The target is the small ribosomal subunit protein eS17 from a Candidatus Bathyarchaeota archaeon. The site spans a loop, the helical stretch after it and part of a later helix, and the binder is a nanobody of 116 residues. All structures and binding effects described here are computed, and none has been measured.

Target sequence: MGKIRTAMIKGLAKEFVNKYPDRFTASFEENKQLLKELGVFPSKRIRNQVAGYIVRIIKRIKKANV

Starting nanobody: EVQLVESGGGLVQAGGSLGLSCSASGLTFSDYSMGWYRQAPGKQREFVARIHPDGSAFYADTVKGRFTISRDNAKNTVYLQMNSLKPEDTAVYYCSSKRGILLEYWGQGTLVTVSS

Predicted starting complex, target first:
Amino acid sequence: MGKIRTAMIKGLAKEFVNKYPDRFTASFEENKQLLKELGVFPSKRIRNQVAGYIVRIIKRIKKANV
Amino acid sequence: EVQLVESGGGLVQAGGSLGLSCSASGLTFSDYSMGWYRQAPGKQREFVARIHPDGSAFYADTVKGRFTISRDNAKNTVYLQMNSLKPEDTAVYYCSSKRGILLEYWGQGTLVTVSS
Repeated sequence: MGKIRTAMIKGLAKEFVNKYPDRFTASFEENKQLLKELGVFPSKRIRNQVAGYIVRIIKRIKKANV
Repeated sequence: EVQLVESGGGLVQAGGSLGLSCSASGLTFSDYSMGWYRQAPGKQREFVARIHPDGSAFYADTVKGRFTISRDNAKNTVYLQMNSLKPEDTAVYYCSSKRGILLEYWGQGTLVTVSS
């Protein structure tokens, strides 16, 4: 159960960053608001988890390009 | 050299209005999304509003309906019109510019104080 939900969160996060590479930031609140406007999610909890994972993706990309 | 310079901060009574502006230089302004963030004493910096090159905008829930972000590409300037101000809006307001994930610049901030 947890692994399946985690894989879904990661997959959605990667899909959003790939589709909108210029829109997301390292700000959780900003990404959360943007996701509210861009997509439909099963729940606020899943949307927030996706927003959180997007922050991790953005931070990783920034760190790799020092 | 990229520079972002905020202006328009000051003291205003609750219920009042204040307009902020941020002038950008050293970048192709029309390619950048522009944003406003704020930081109150003892708190983490929080998102306020963002406007993309195509003019689409979005806002934090705490400011929706009271704040309006706009941009003037001819003047390389982004604006934040703040209406119905509350003491909770007191903060240093920062301008941000962003293109892609890696190009991100910040201004020095302008102080907004809302008195009760």

Residues are numbered sequentially along each chain, without an antibody numbering scheme. Each mutant is compared with the parent, meaning the best design so far.

What does Ile101Val do in the binder's CDR3? The swap is predicted to leave the complex about as stable, so the parent stays. Valine, one carbon smaller, still rests against the target's Ile58, Ile61 and Lys62, although binder Gly100 loses its backbone hydrogen bond to target Asp22.

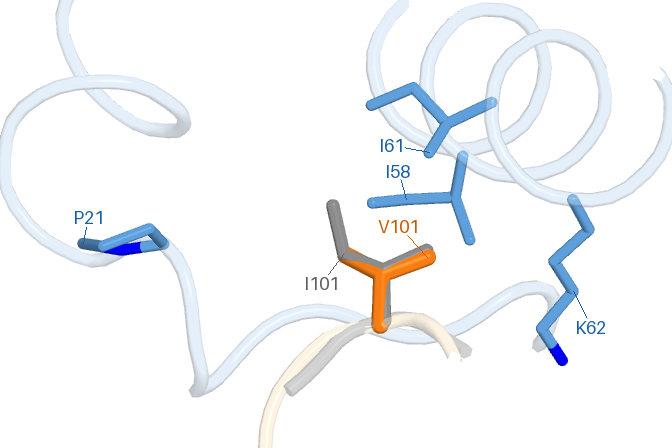
Ile101Val beside target Ile58, Ile61 and Lys62, with the old side chain gray, the new one orange and target residues blue. Here and below, any dashes link polar atoms that lie close in one sampled model; only those that persist from model to model count as bonds in the text.

What about Ile101Phe? It is predicted to destabilize the complex and is dropped. The mutant has no reliable placement on the target. The patch around the target's Ile58 and Ile61 may accommodate a branched aliphatic group more easily than a rigid ring.

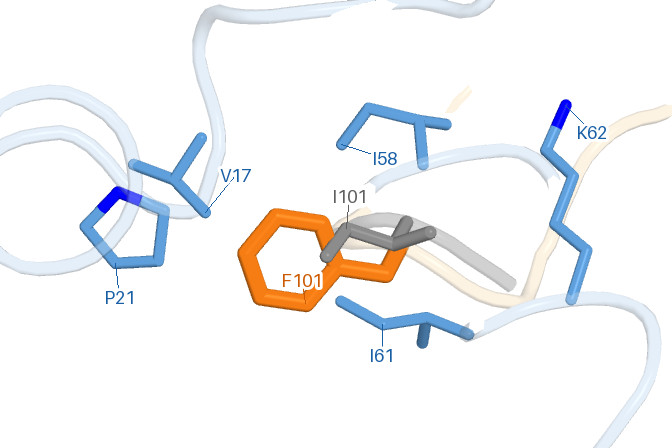
Ile101Phe with target Ile58, Ile61 and Lys62.

How does Lys98Asn, also in CDR3, fare? This swap is predicted to stabilize the complex, and the mutant becomes the parent. Lysine hydrogen bonded to the backbone of target Asp22 and Phe24 and lay against Thr25, whereas asparagine only grazes Thr25. The binder's framework Tyr37 gains contact with target Ser27, but the contacts do not clearly explain the improvement.

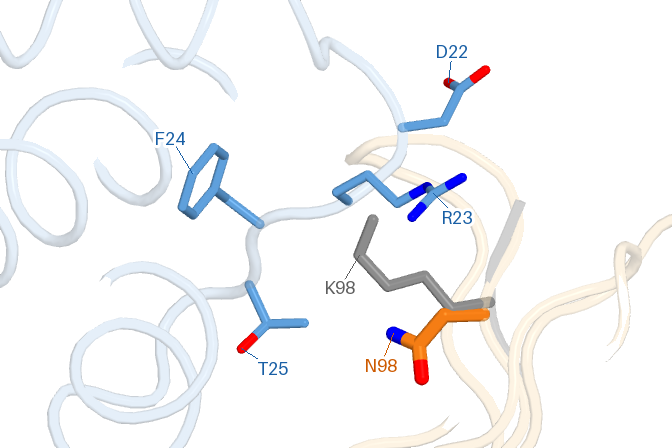
Lys98Asn with target Asp22, Phe24 and Thr25.

What happens with Ser56Gln in CDR2? The prediction is a less stable complex, so serine stays. It hardly reached target Arg23, while the longer glutamine hydrogen bonds to both Arg23 and Glu37. Binder His52, however, loses a hydrogen bond it makes to Arg23 in the parent, so the new bonds may come at a neighbor's expense.

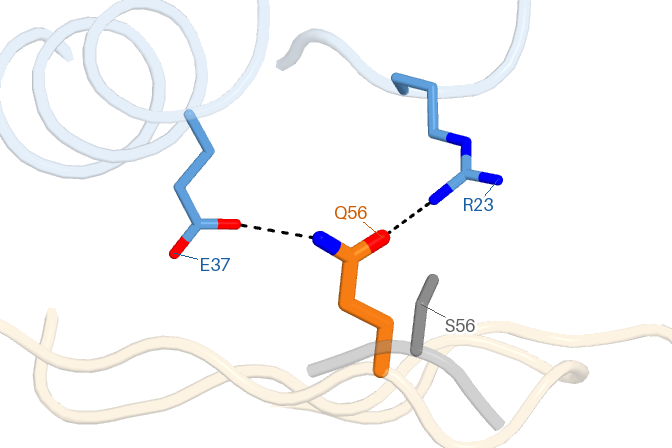
Ser56Gln with target Arg23 and Glu37.

Where does Leu102Tyr in CDR3 lead? It is predicted to destabilize the complex strongly and is discarded. Leucine lay against the target's Lys62 and Asn65, and with tyrosine no dependable binding arrangement emerges. The larger ring may fit this helix surface poorly.

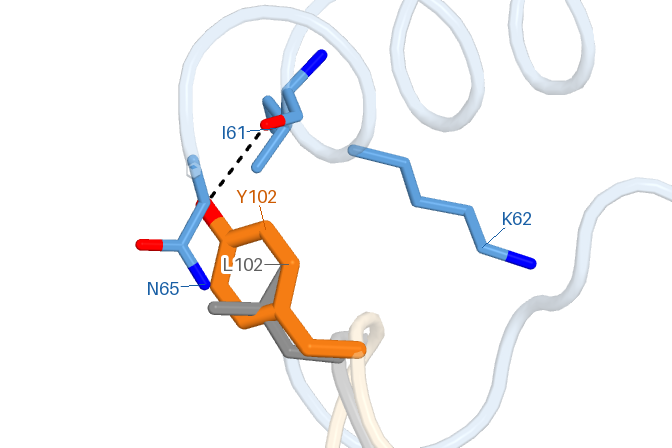
Leu102Tyr with target Lys62 and Asn65.

What is the effect of Arg50Thr in CDR2? A large destabilization is predicted, and arginine is kept. It packed against target Glu30 and formed a salt bridge with it. Short, neutral threonine cannot supply that charge pairing, which may be why the mutant's position on the target is uncertain.

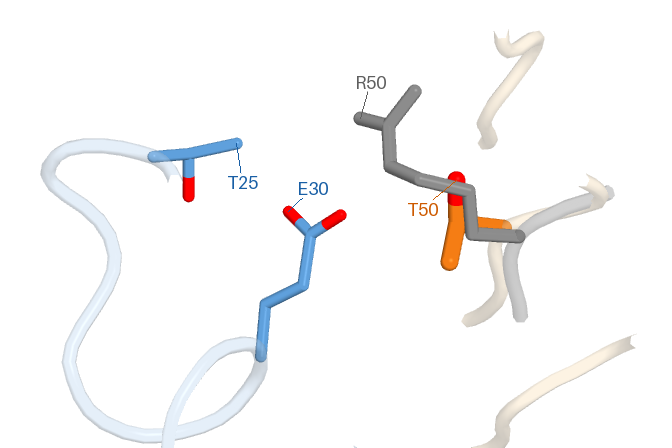
Arg50Thr with target Thr25 and Glu30.

How do Gly100Asn and Ile101Tyr behave together? The pair is predicted to destabilize the complex severely and is set aside. Glycine brushed target Asp22, and isoleucine sat on the target's Ile58, Ile61 and Lys62. Both swaps add bulk at the CDR3 tip, but the mutant cannot be placed reliably and their effects cannot be separated.

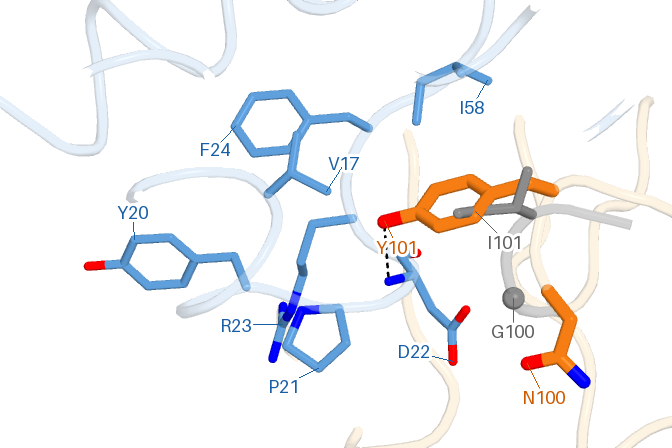
Gly100Asn and Ile101Tyr with target Pro21, Asp22 and Ile58.

And Leu102Phe combined with Glu104Asn in CDR3? The complex is predicted to be far less stable, so neither is kept. The swaps replace a leucine touching target Lys62 and Asn65 and a glutamate salt-bridged to Lys62. The mutant has no trustworthy pose, and the ring, the lost charge or both could be responsible.

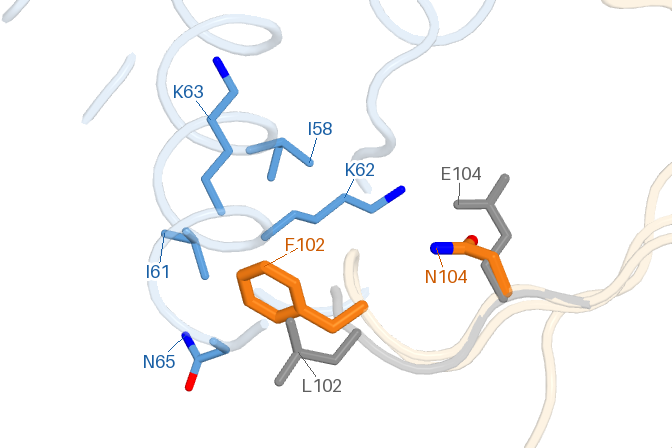
Leu102Phe and Glu104Asn laid onto the parent's pose, with target Lys62 and Asn65.

What follows from Asn98Asp? It is predicted to destabilize the complex greatly, and asparagine remains. The parent's light touch on target Thr25 gives way to an uncertain pose. Since the two side chains are nearly the same shape, the likely cause is the new negative charge, perhaps repelled by target Asp22.

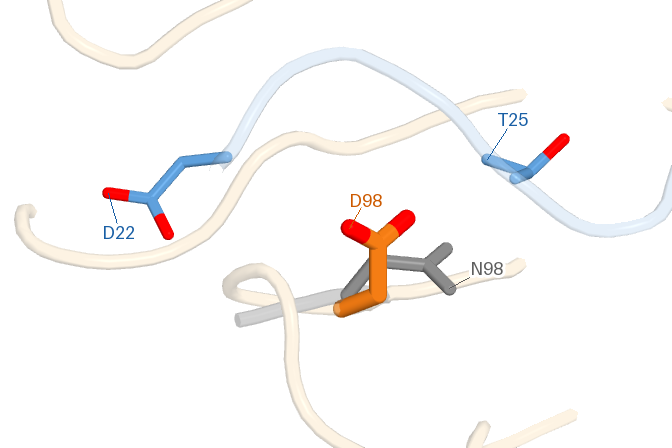
Asn98Asp laid onto the parent's pose, with target Asp22 and Thr25.

What does Phe58Leu do in the binder's CDR2? It is predicted to stabilize the complex and is carried forward. Phenylalanine spread over target Glu30, Gln33, Leu34 and Glu37, while leucine touches only Gln33 and Leu34. A smaller nonpolar group may suit this spot between two acids.

The surroundings shift too. Binder Lys64 gains a hydrogen bond to target Gln33, and binder Asp61 approaches the like-charged target Glu29. Binder Phe47 loses contact with Gln33, and His52 loses its hydrogen bond to target Arg23.

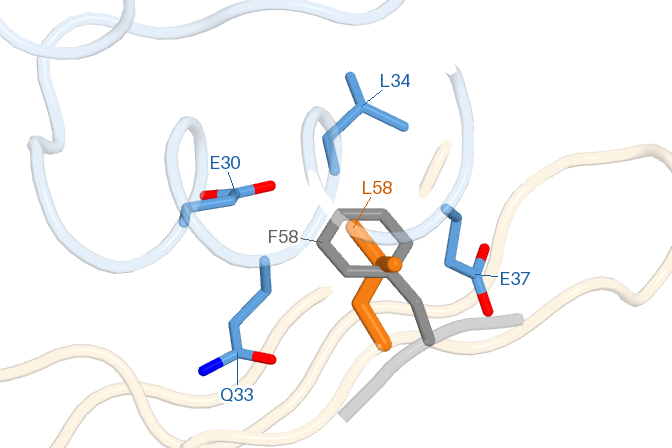
Phe58Leu with target Glu30, Gln33, Leu34 and Glu37.

How does His52Glu with Leu58Ile, both in CDR2, turn out? This mutant is predicted to destabilize the complex sharply and is not adopted. Isoleucine keeps leucine's contacts with target Gln33 and Leu34. Glutamate lies against target Arg23 as histidine did and adds a salt bridge, but binder Asp54 loses its own bridge to Arg23, and Tyr37 leaves target Ser27. The two acids may compete for one arginine, though this mutant alone cannot assign the blame.

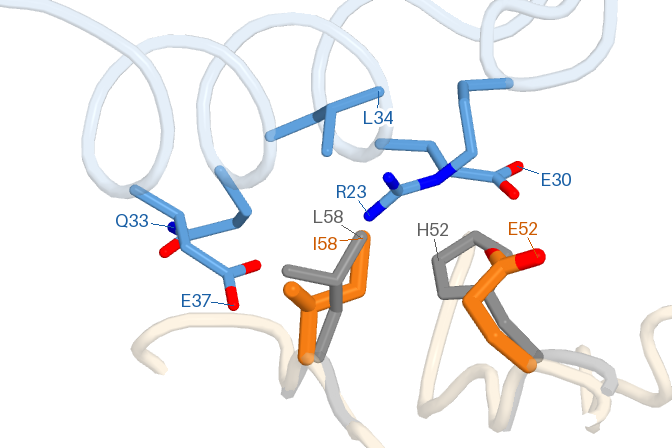
His52Glu and Leu58Ile with target Arg23, Gln33 and Leu34.

What comes of Arg50Gly with Glu104Val? A much less stable complex is predicted, and the parent stands. The swaps remove the salt bridges to target Glu30 and Lys62, and no convincing pose is found. Losing arginine was costly by itself in Arg50Thr, so this says little about position 104.

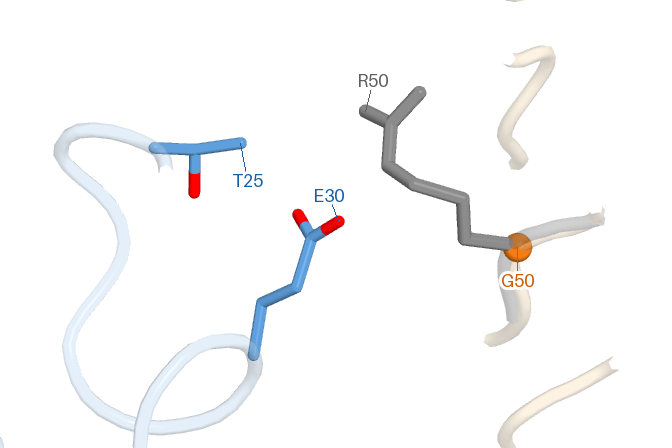
Arg50Gly laid onto the parent's pose, with target Thr25 and Glu30.

What about Gly100Asp? It is predicted to destabilize the complex substantially, so glycine stays. Glycine skimmed target Pro21 and Asp22, while aspartate skims only Asp22, and binder Tyr37 loses contact with target Ser27. Charge repulsion from Asp22 is plausible, as is a need for glycine's small size and flexibility.

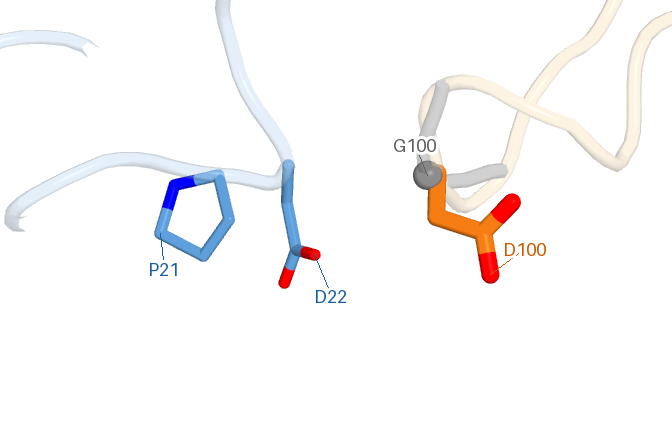
Gly100Asp with target Pro21 and Asp22.

How does Leu102Asn compare? The swap is predicted to destabilize the complex and is left behind. Leucine in this parent covers the target's Ile61, Lys62 and Asn65. Asparagine touches only Asn65, and its new hydrogen bond there apparently does not repay the lost nonpolar packing.

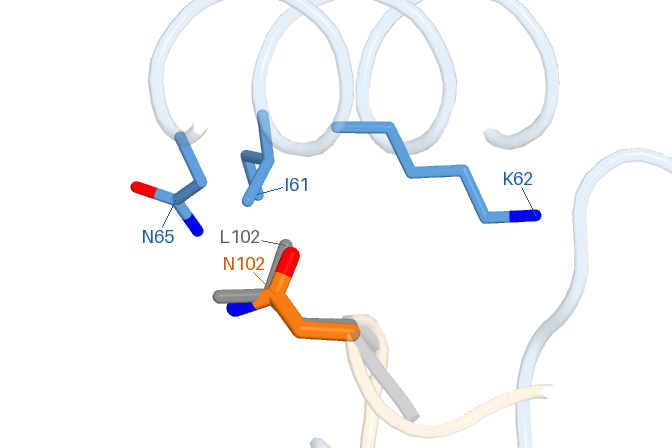
Leu102Asn with target Ile61, Lys62 and Asn65.

What happens when His52Tyr accompanies Leu58Ile? Together they are predicted to stabilize the complex, and this mutant becomes the parent. The partners are unchanged: target Arg23 for position 52, and Gln33 and Leu34 for position 58. Tyrosine's broad ring may support the arginine's flat charged group well. The earlier His52Glu mutant also carried Leu58Ile, so tyrosine is clearly favored over glutamate, but the gain over the parent could come from either swap.

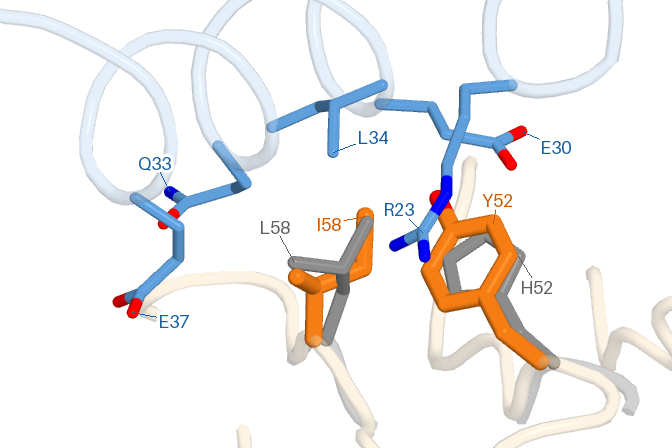
His52Tyr and Leu58Ile with target Arg23, Gln33 and Leu34.

What does Tyr52Ser do? It is predicted to destabilize the complex heavily, and tyrosine is retained. The ring lay against target Arg23, whereas serine makes no lasting contact. Binder Arg50 gains hydrogen bonds to the backbone of target Asp22 and Arg23, but Asp54 loses its salt bridge to Arg23 and Tyr37 leaves target Ser27. This suggests that a ring at 52 helps hold Arg23 in place.

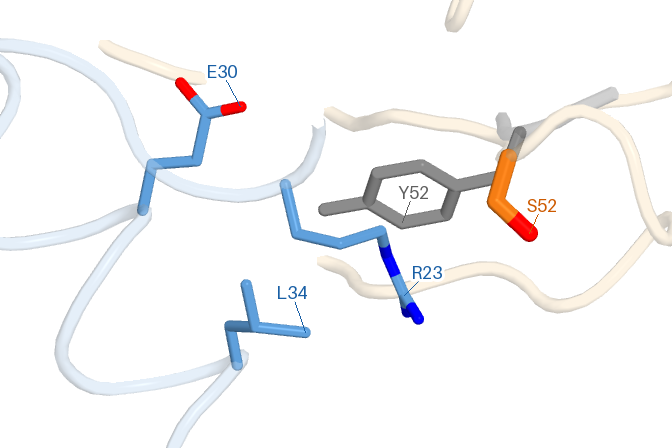
Tyr52Ser with target Arg23, Glu30 and Leu34.

How does the binder's Ile58Tyr fare? The predicted result is a far less stable complex, so isoleucine stays. Tyrosine keeps the contacts with target Gln33 and Leu34 and also packs against and hydrogen bonds to Glu30. Binder Tyr52 gains a hydrogen bond to the backbone of target Arg23, and Lys64 a salt bridge to target Glu37. Yet framework Tyr37, Phe47 and Asp61 lose contacts with target Ser27, Glu29 and Gln33, respectively. The bulky ring may push the framework out of position.

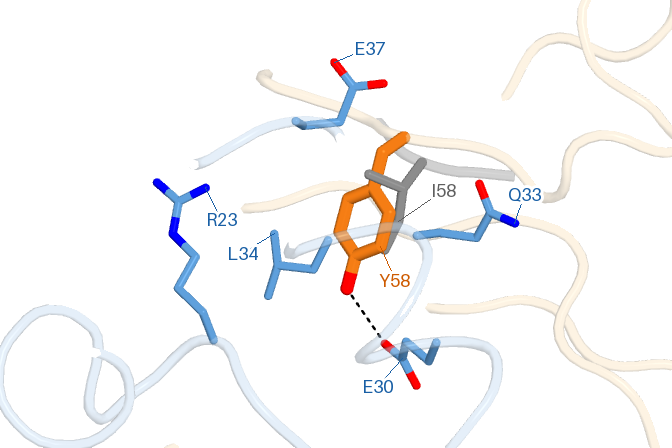
Binder Ile58Tyr with target Glu30, Gln33 and Leu34.

The best design overall is the His52Tyr and Leu58Ile mutant, which differs from the start by His52Tyr, Phe58Ile and Lys98Asn. It is predicted to form a far more stable complex than the starting nanobody, with moderate confidence in the modelled interface.

Final nanobody: EVQLVESGGGLVQAGGSLGLSCSASGLTFSDYSMGWYRQAPGKQREFVARIYPDGSAIYADTVKGRFTISRDNAKNTVYLQMNSLKPEDTAVYYCSSNRGILLEYWGQGTLVTVSS

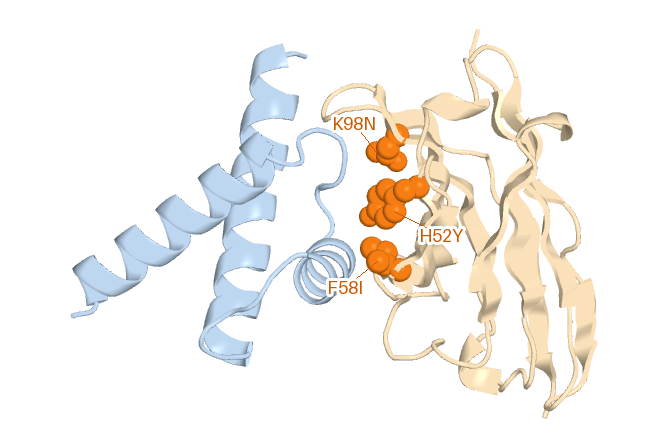
The whole final complex, with the target pale blue, the binder pale orange and side chains that differ from the start as orange spheres.

Against this target, the predictions favor a binder with Arg50 pairing with target Glu30, and an aromatic ring at 52 against target Arg23, alongside the salt bridge from Asp54. Binder position 58 does best with leucine or isoleucine over target Gln33 and Leu34. In CDR3, they favor neutral asparagine at 98, glycine at 100, isoleucine or valine at 101 and leucine at 102, the last two covering the helix around target Ile61. Binder Glu104 pairs with target Lys62, though it was never changed alone, and the contacts of framework Tyr37, Phe47, Asp61 and Lys64 are untested by swaps.

The predictions disfavor acids at binder positions 52, 98 and 100, rings at 101 and 102, tyrosine at 58, glutamine at 56 and short polar side chains at 50, 52 and 102. An extra hydrogen bond or salt bridge tends not to help here when it costs existing contacts.